# Designing a minibinder against a PPOX class probable F420-dependent enzyme

The site on this enzyme, from Actinomycetes, posed a problem of mixed chemistry. Aromatic rings and prolines, which favor burial, lay among charged side chains and exposed backbone, which need water or a polar partner. Every structure and binding outcome described here was computed, not measured.

Target sequence: MSKPDIPSEVVELLKKPNPAVMATVRPDGAPVSVATWYLWDDGRILLNLDAGRKRLEHLRADPRVSLTVLDSDSWYRHVSLQGTVTIEPDPDLSGIDRLSRHYTDKPYPDRDRPRVNAWLDIDTYHTWG

Starting binder, 63 residues: DEDEQDRRFLRFALRKADSEPNPSMRDFMEELVEEARNTDNPRKKRTLMAALMFLMSENFPDD

This is the structural model for those sequences.
């Protein structure tokens, strides 16, 4: 198995609904980063995007992702994850609903726009604190 | 100082909600702002602010 052995204290941090930033790579090599919801799911990270975003085109061309998670309870703690995503449809919106309930205790309100899941397989991690 | 930064963030979130064309999304963002303003639980407030950060990011068109 090529995935890192992530310590339990890092997993416990990742299970919280923290602020996070996802970085992706454009076809010209330029980085793009945006705030995102994320969800730890048994060794993988669930991400979700509106199917019409340019970031989805970027991810299909280059699936590399860096996710930075900042511990909302302790300013000096963060986790940086690097890996690749696998894209799949979210046709019943269950993916975005899992994320919405995790952060807001409510389902996601926009039921009309199509969405996709992006499952991050973690290759490396770095933590401070 | 931190309370003032929180108030500034929540005002900005309301301005972004105001420009949201989907009324269900607008109402949702407004509700989250009101919950964040009204809670005495610092963890809940930070979680709601993180939720709003994502929602505002979803409202930026890709350039």
């Amino acid at each position: 198995m090529s995935k890192p052995d992530i310590p339990s204290e890092v997993v416990e941090l990742l299970k919280k609904p923290n602020p996070a930033v996802m970085a992706t790579v454009r076809p010209d090599g330029a980085p793009v980063s945006v705030a995102t919801w994320y969800l730890w799911d048994d060794g993988r990270i669930l991400l979700n995007l509106d199917a019409g975003r340019k970031r989805l085109e970027h991810l299909r061309a280059d699936p590399r992702v860096s996710l930075t998670v900042l511990d909302s309870d302790s300013w000096y703690r963060h986790v940086s994850l690097q890996g690749t995503v696998t894209i799949e449809p979210d046709p019943d919106l269950s993916g975005i609903d899992r994320l919405s309930r995790h952060y807001t205790d409510k389902p996601y309100p926009d039921r009309d726009r199509p969405r996709v899941n992006a499952w991050l397989d973690i290759d490396t991690y770095h933590t401070w604190g | 100082d931190e309370d003032e930064q929180d108030r500034r963030f929540l005002r900005f979130a309301l301005r972004k909600a105001d420009s949201e064309p989907n009324p269900s999304m607008r109402d949702f963002m407004e509700e989250l702002v009101e919950e964040a303003r009204n809670t005495d639980n610092p963890r809940k407030k930070r979680t709601l602010m993180a939720a709003l950060m994502f929602l505002m990011s979803e409202n930026f068109p890709d350039d």

Initially, binder helix 2 lay against target T104, K106 and P109, helix 3 crossed target P19, W37 and Y103, and the tail reached target R53 to R55. At each step, a script made replacements in the best binder so far, the incumbent, and the result was compared with it.

## Step 1

S24M with F28M was predicted to be damaging. Binder position 24 only grazed target P109 before and after. Next to it on helix 2, F28 had covered target T104, K106 and P109, whereas methionine missed T104, perhaps for want of a broad ring. Neither replacement was kept.

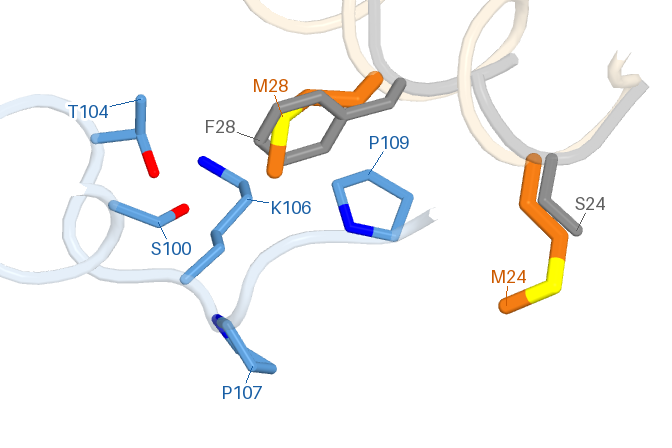
F28M and S24M near target T104, K106 and P109, with old side chains gray, new ones orange and target residues blue. Only one of the repeated predictions is pictured each time, with dashes for its possible hydrogen bonds; only those that persist from model to model count as bonds in the text.

## Step 2

F28L, E35F, R46L and D63T together proved damaging in the prediction. In the tail, binder T63 gained packing on target V32 and V34 and hydrogen bonds to R53 and R55. However, binder L28 lost target K106, and hydrophobic residues at binder 35 and 46 removed salt bridges to target K106 and D73. These losses may have outweighed the gains.

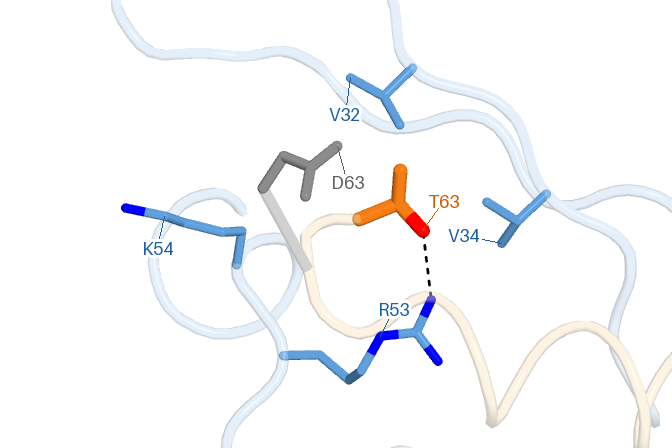
D63T near target V32, V34, R53 and K54, with the old binder overlaid on the new pose.

## Step 3

The pair M25I and F54Y was predicted to be advantageous, and became the incumbent. Binder I25 still packed on target Y108 and P109, though no longer on D110. On helix 3, binder Y54 kept target T36 and W37 and traded packing on I96 for a hydrogen bond to R115, which its hydroxyl made possible. Either replacement could have supplied the benefit.

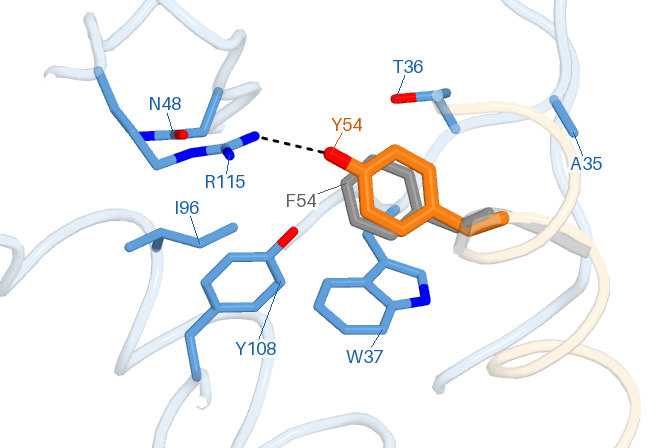
F54Y among target T36, W37, I96 and R115.

## Step 4

Severe damage was predicted for I25L, F28L and L32V. On helix 2, binder L25 and V32 kept their predecessors' partners, while L28 lost target T104. Smaller side chains at 28 and 32 may have loosened the fit, but the contacts hardly explained so large a decline.

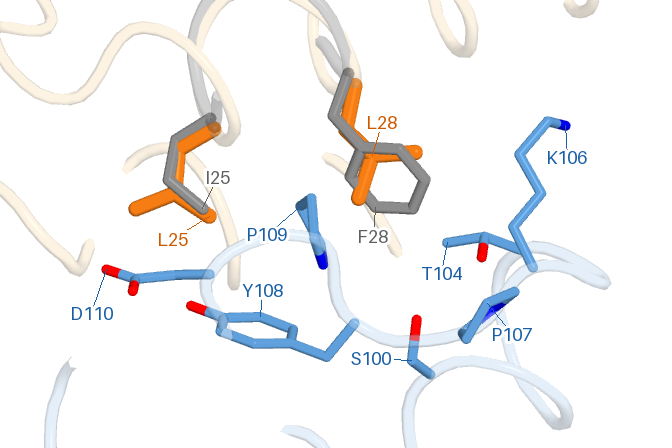
F28L and I25L beside target T104, K106, Y108 and P109.

## Step 5

T47I with N59F was predicted to be damaging. Binder I47 held target P17 but lost Y103. Binder F59 found target Y108 and P109, while binder S24 lost P109, I25 lost Y108, and N22 lost its hydrogen bond to target D110. The new ring may have competed with helix 2 for the same loop.

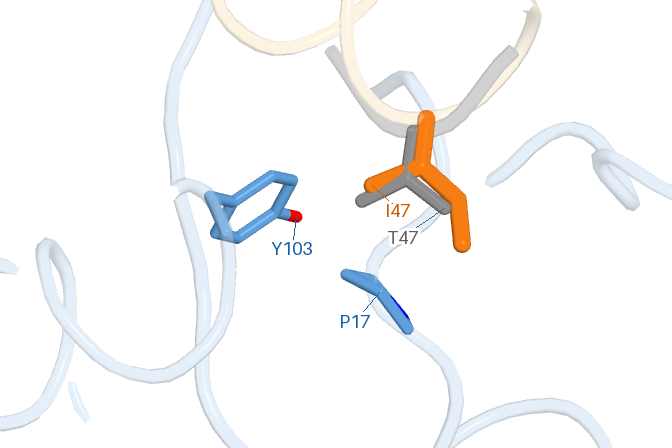
T47I beside target P17 and Y103.

## Step 6

The combination F28H, E35D, T47Y and M53V was predicted to be severely damaging. No reliable bound arrangement emerged, so new contacts could not be assigned. A more polar ring at binder 28, a shorter acid reaching for target K106, and extra bulk near target P17 were all possible causes.

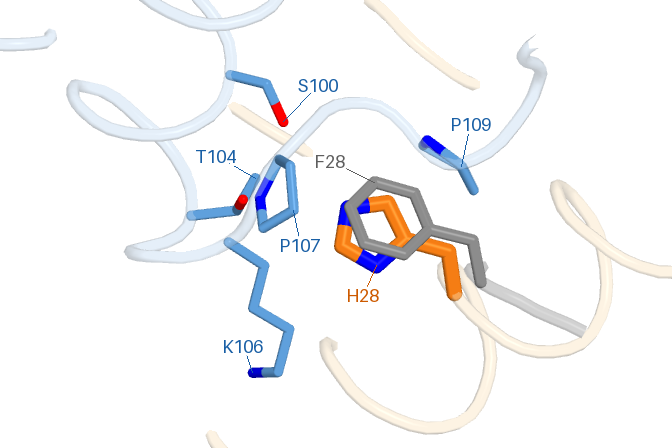
F28H with target T104, K106 and P109.

## Step 7

For L55V and S57D, both on helix 3, the prediction was again severely damaging. Binder V55 still touched target W37. Binder D57 gave up serine's hydrogen bond to the backbone of target A35 and instead engaged V34, R53 and R55, the last through a salt bridge. Binder A51 lost target Y103, hinting that the helix had shifted.

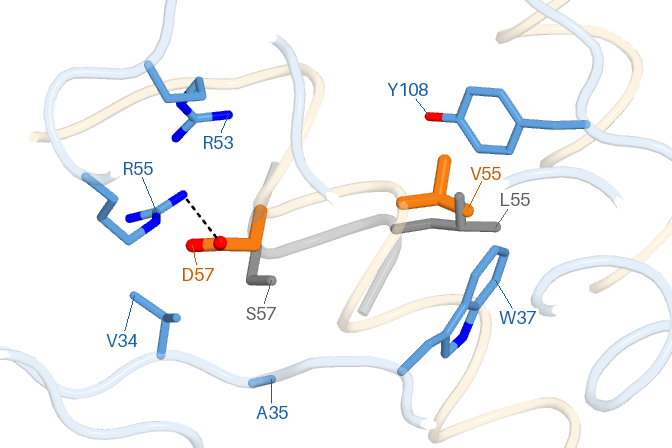
S57D and L55V near target V34, A35, W37, R53 and R55.

## Step 8

N22D, Y54F and S57Q were jointly predicted to be damaging. Binder D22 formed a salt bridge with target R113, but placed a negative charge beside target D110, formerly a hydrogen-bond partner. Binder F54 lost the bond to target R115, and binder Q57 replaced the bond to target A35 with packing. Repulsion and lost hydrogen bonds could both have contributed.

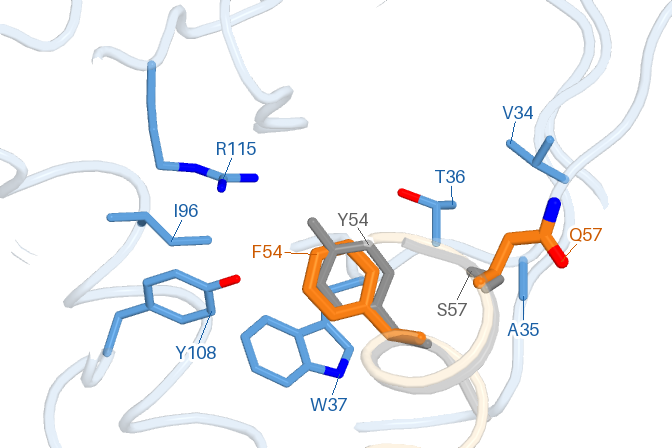
Y54F and S57Q near target V34, A35, W37 and R115.

## Step 9

Together, R46K, T47A and D63Y were predicted to be advantageous, and all were carried forward. Binder K46 kept the hydrogen bond to the backbone of target S72 but not the salt bridge to D73. Binder A47 retained target P17 and lost Y103, while binder L48 gained target T104, perhaps because helix 3 settled differently. Binder Y63 packed on target V32, a nonpolar contact that aspartate had not made.

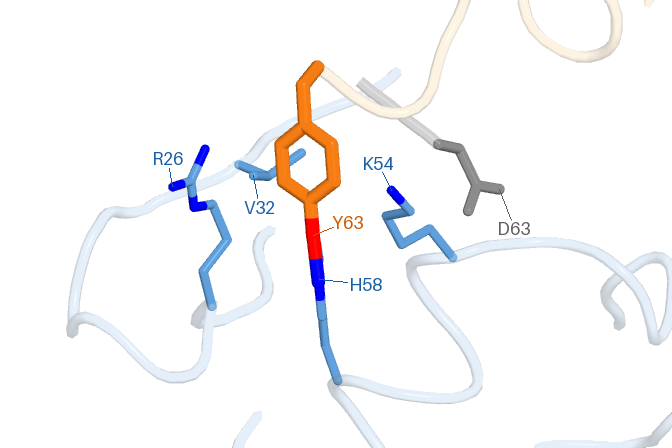
D63Y near target R26, V32, K54 and H58, with the old binder overlaid on the new pose.

## Step 10

Y54F, N59Q, P61G and D62P came out as advantageous in the prediction and formed the next incumbent. Binder F54 lost the bond to target R115 but now packed on P19, A35 and Y103 as well as T36 and W37. Binder Q59 and P62 made only glancing contact. Binder G61, with a backbone freer than proline's, hydrogen-bonded to target R53, and binder Y63 gained a bond to target R26.

Y54F had also appeared in the damaging step 8, so its value may have depended on its companions, including the reshaped tail.

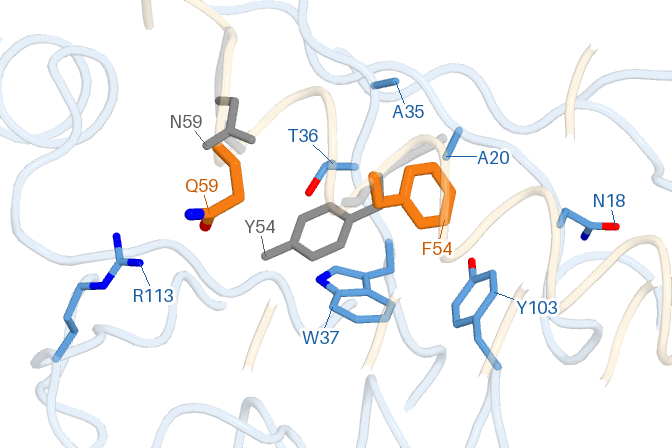
Y54F and N59Q with target A35, T36, W37 and Y103.

## Step 11

S24N, F28M, K46H and E58Q were predicted to be severely damaging. Binder N24 added a hydrogen bond to target P109, and M28 kept the ring's partners, but H46 lost target S72. Neutral binder Q58 found target T36, W37 and Y108 while losing the salt bridge to R115 and the bond to the backbone of D50. The acid may have been an anchor that packing could not replace.

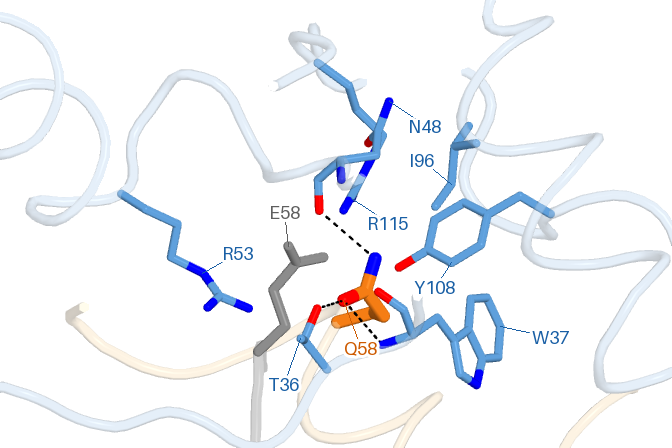
E58Q among target T36, W37, R53, Y108 and R115.

## Step 12

The prediction for R37M, R43Q, S57E and P62K was that they were tolerated, and the incumbent stayed. Binder 37 made no lasting contact, and 62 very little. Binder Q43 exchanged a salt bridge to target D73 for a hydrogen bond and removed a like charge near target K16. Binder E57 traded the bond to target A35 for a salt bridge with R53. That loss therefore need not be costly, and probably did not alone explain steps 7 and 8.

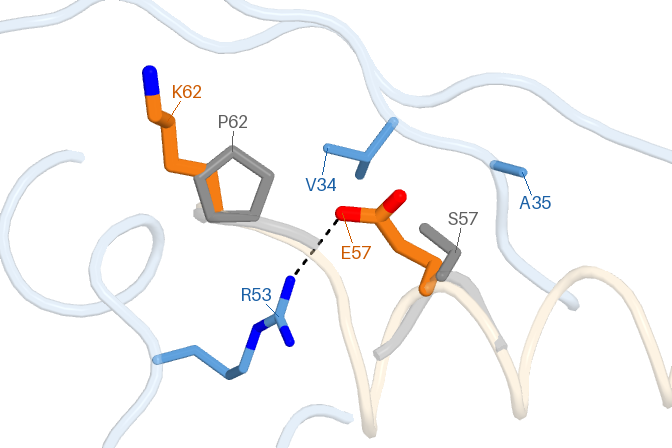
S57E and P62K near target V34, A35 and R53.

## Step 13

F12E, N22T and P42R were predicted to be tolerated, without displacing the incumbent. Binder positions 12 and 42 lay outside the interface. In the loop, binder T22 hydrogen-bonded to target R113 instead of D110, apparently an even exchange for a neutral polar group.

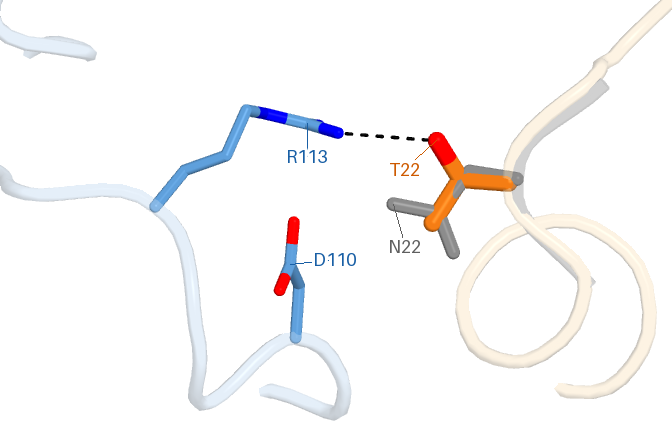
N22T near target D110 and R113.

## Step 14

With N22S, E31D, L48M and E58L, the predicted effect was severely damaging. The binder had no dependable placement on the target. Leucine at binder 58 could not reproduce glutamate's salt bridge to target R115, which echoed step 11, though the other replacements shared suspicion.

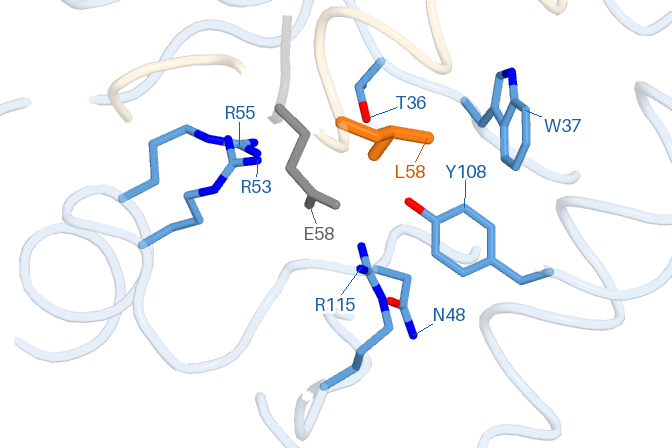
E58L with target W37, R53, R55 and R115.

## Step 15

F28L, K46M and F54M were predicted to be severely damaging as a group. Binder L28 lost target T104, and binder M46 swapped its hydrogen bond to target S72 for packing. Binder M54 kept target T36 and W37 but lost P19, A35 and Y103. Flexible aliphatic chains probably covered these surfaces less well than rings.

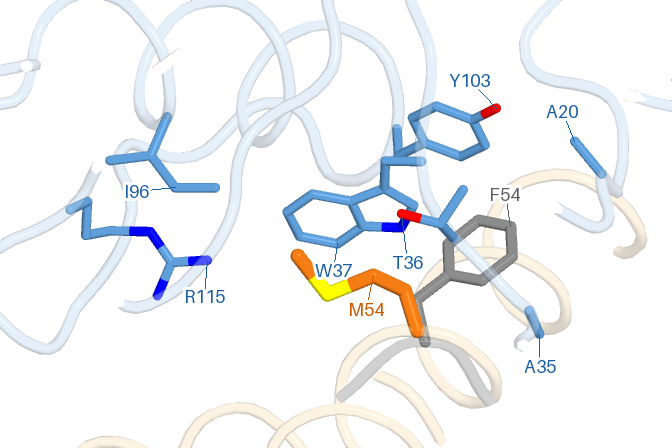
F54M among target A35, T36, W37 and Y103.

## Step 16

F12E, N22T, D40K and P42R were predicted to be tolerated, leaving the incumbent in place. Binder T22 again bonded to target R113. The only addition to step 13 was D40K, so reversing this loop charge away from the interface appeared to matter little.

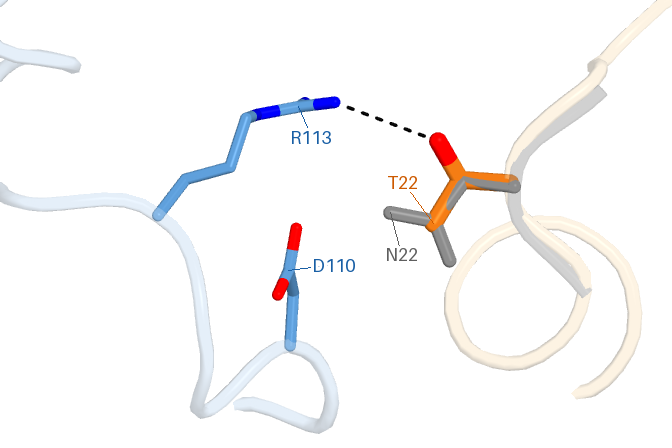
N22T beside target D110 and R113.

## What the predictions favored

The best design came from step 10 and was predicted to be far better than the start, with a confidently modelled interface. It carried M25I, R46K, T47A, N59Q, P61G, D62P and D63Y, with phenylalanine restored at 54.

Final binder: DEDEQDRRFLRFALRKADSEPNPSIRDFMEELVEEARNTDNPRKKKALMAALMFLMSEQFGPY

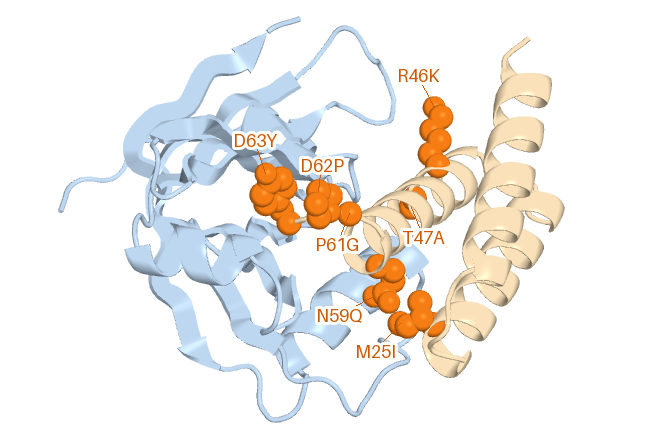
The final complex, with target pale blue, binder pale orange and side chains differing from the start as orange spheres.

Because replacements came in groups, these preferences remained inferences. The predictions favored aromatic rings at binder 28, over target T104, K106 and P109, and at binder 54, against target T36 and W37. Hydrophobic binder I25, L32, L48 and L55 surrounded them, with small A47 and A50 against target Y103.

Among polar contacts, they favored glutamate at binder 58 for target R115, and lysine or arginine at binder 46 for the backbone of target S72. Binder E35 paired with target K106 throughout the best model's interface edge. In the tail, the favored combination placed binder G61 by target R53 and Y63 against target R26, V32 and H58.

Neutral polar residues suited binder 22, and positions 12, 37, 40 and 42 were permissive. The predictions argued against removing the ring at binder 28 or 54, neutralizing 58, enlarging 47, or placing an acid beside target D110.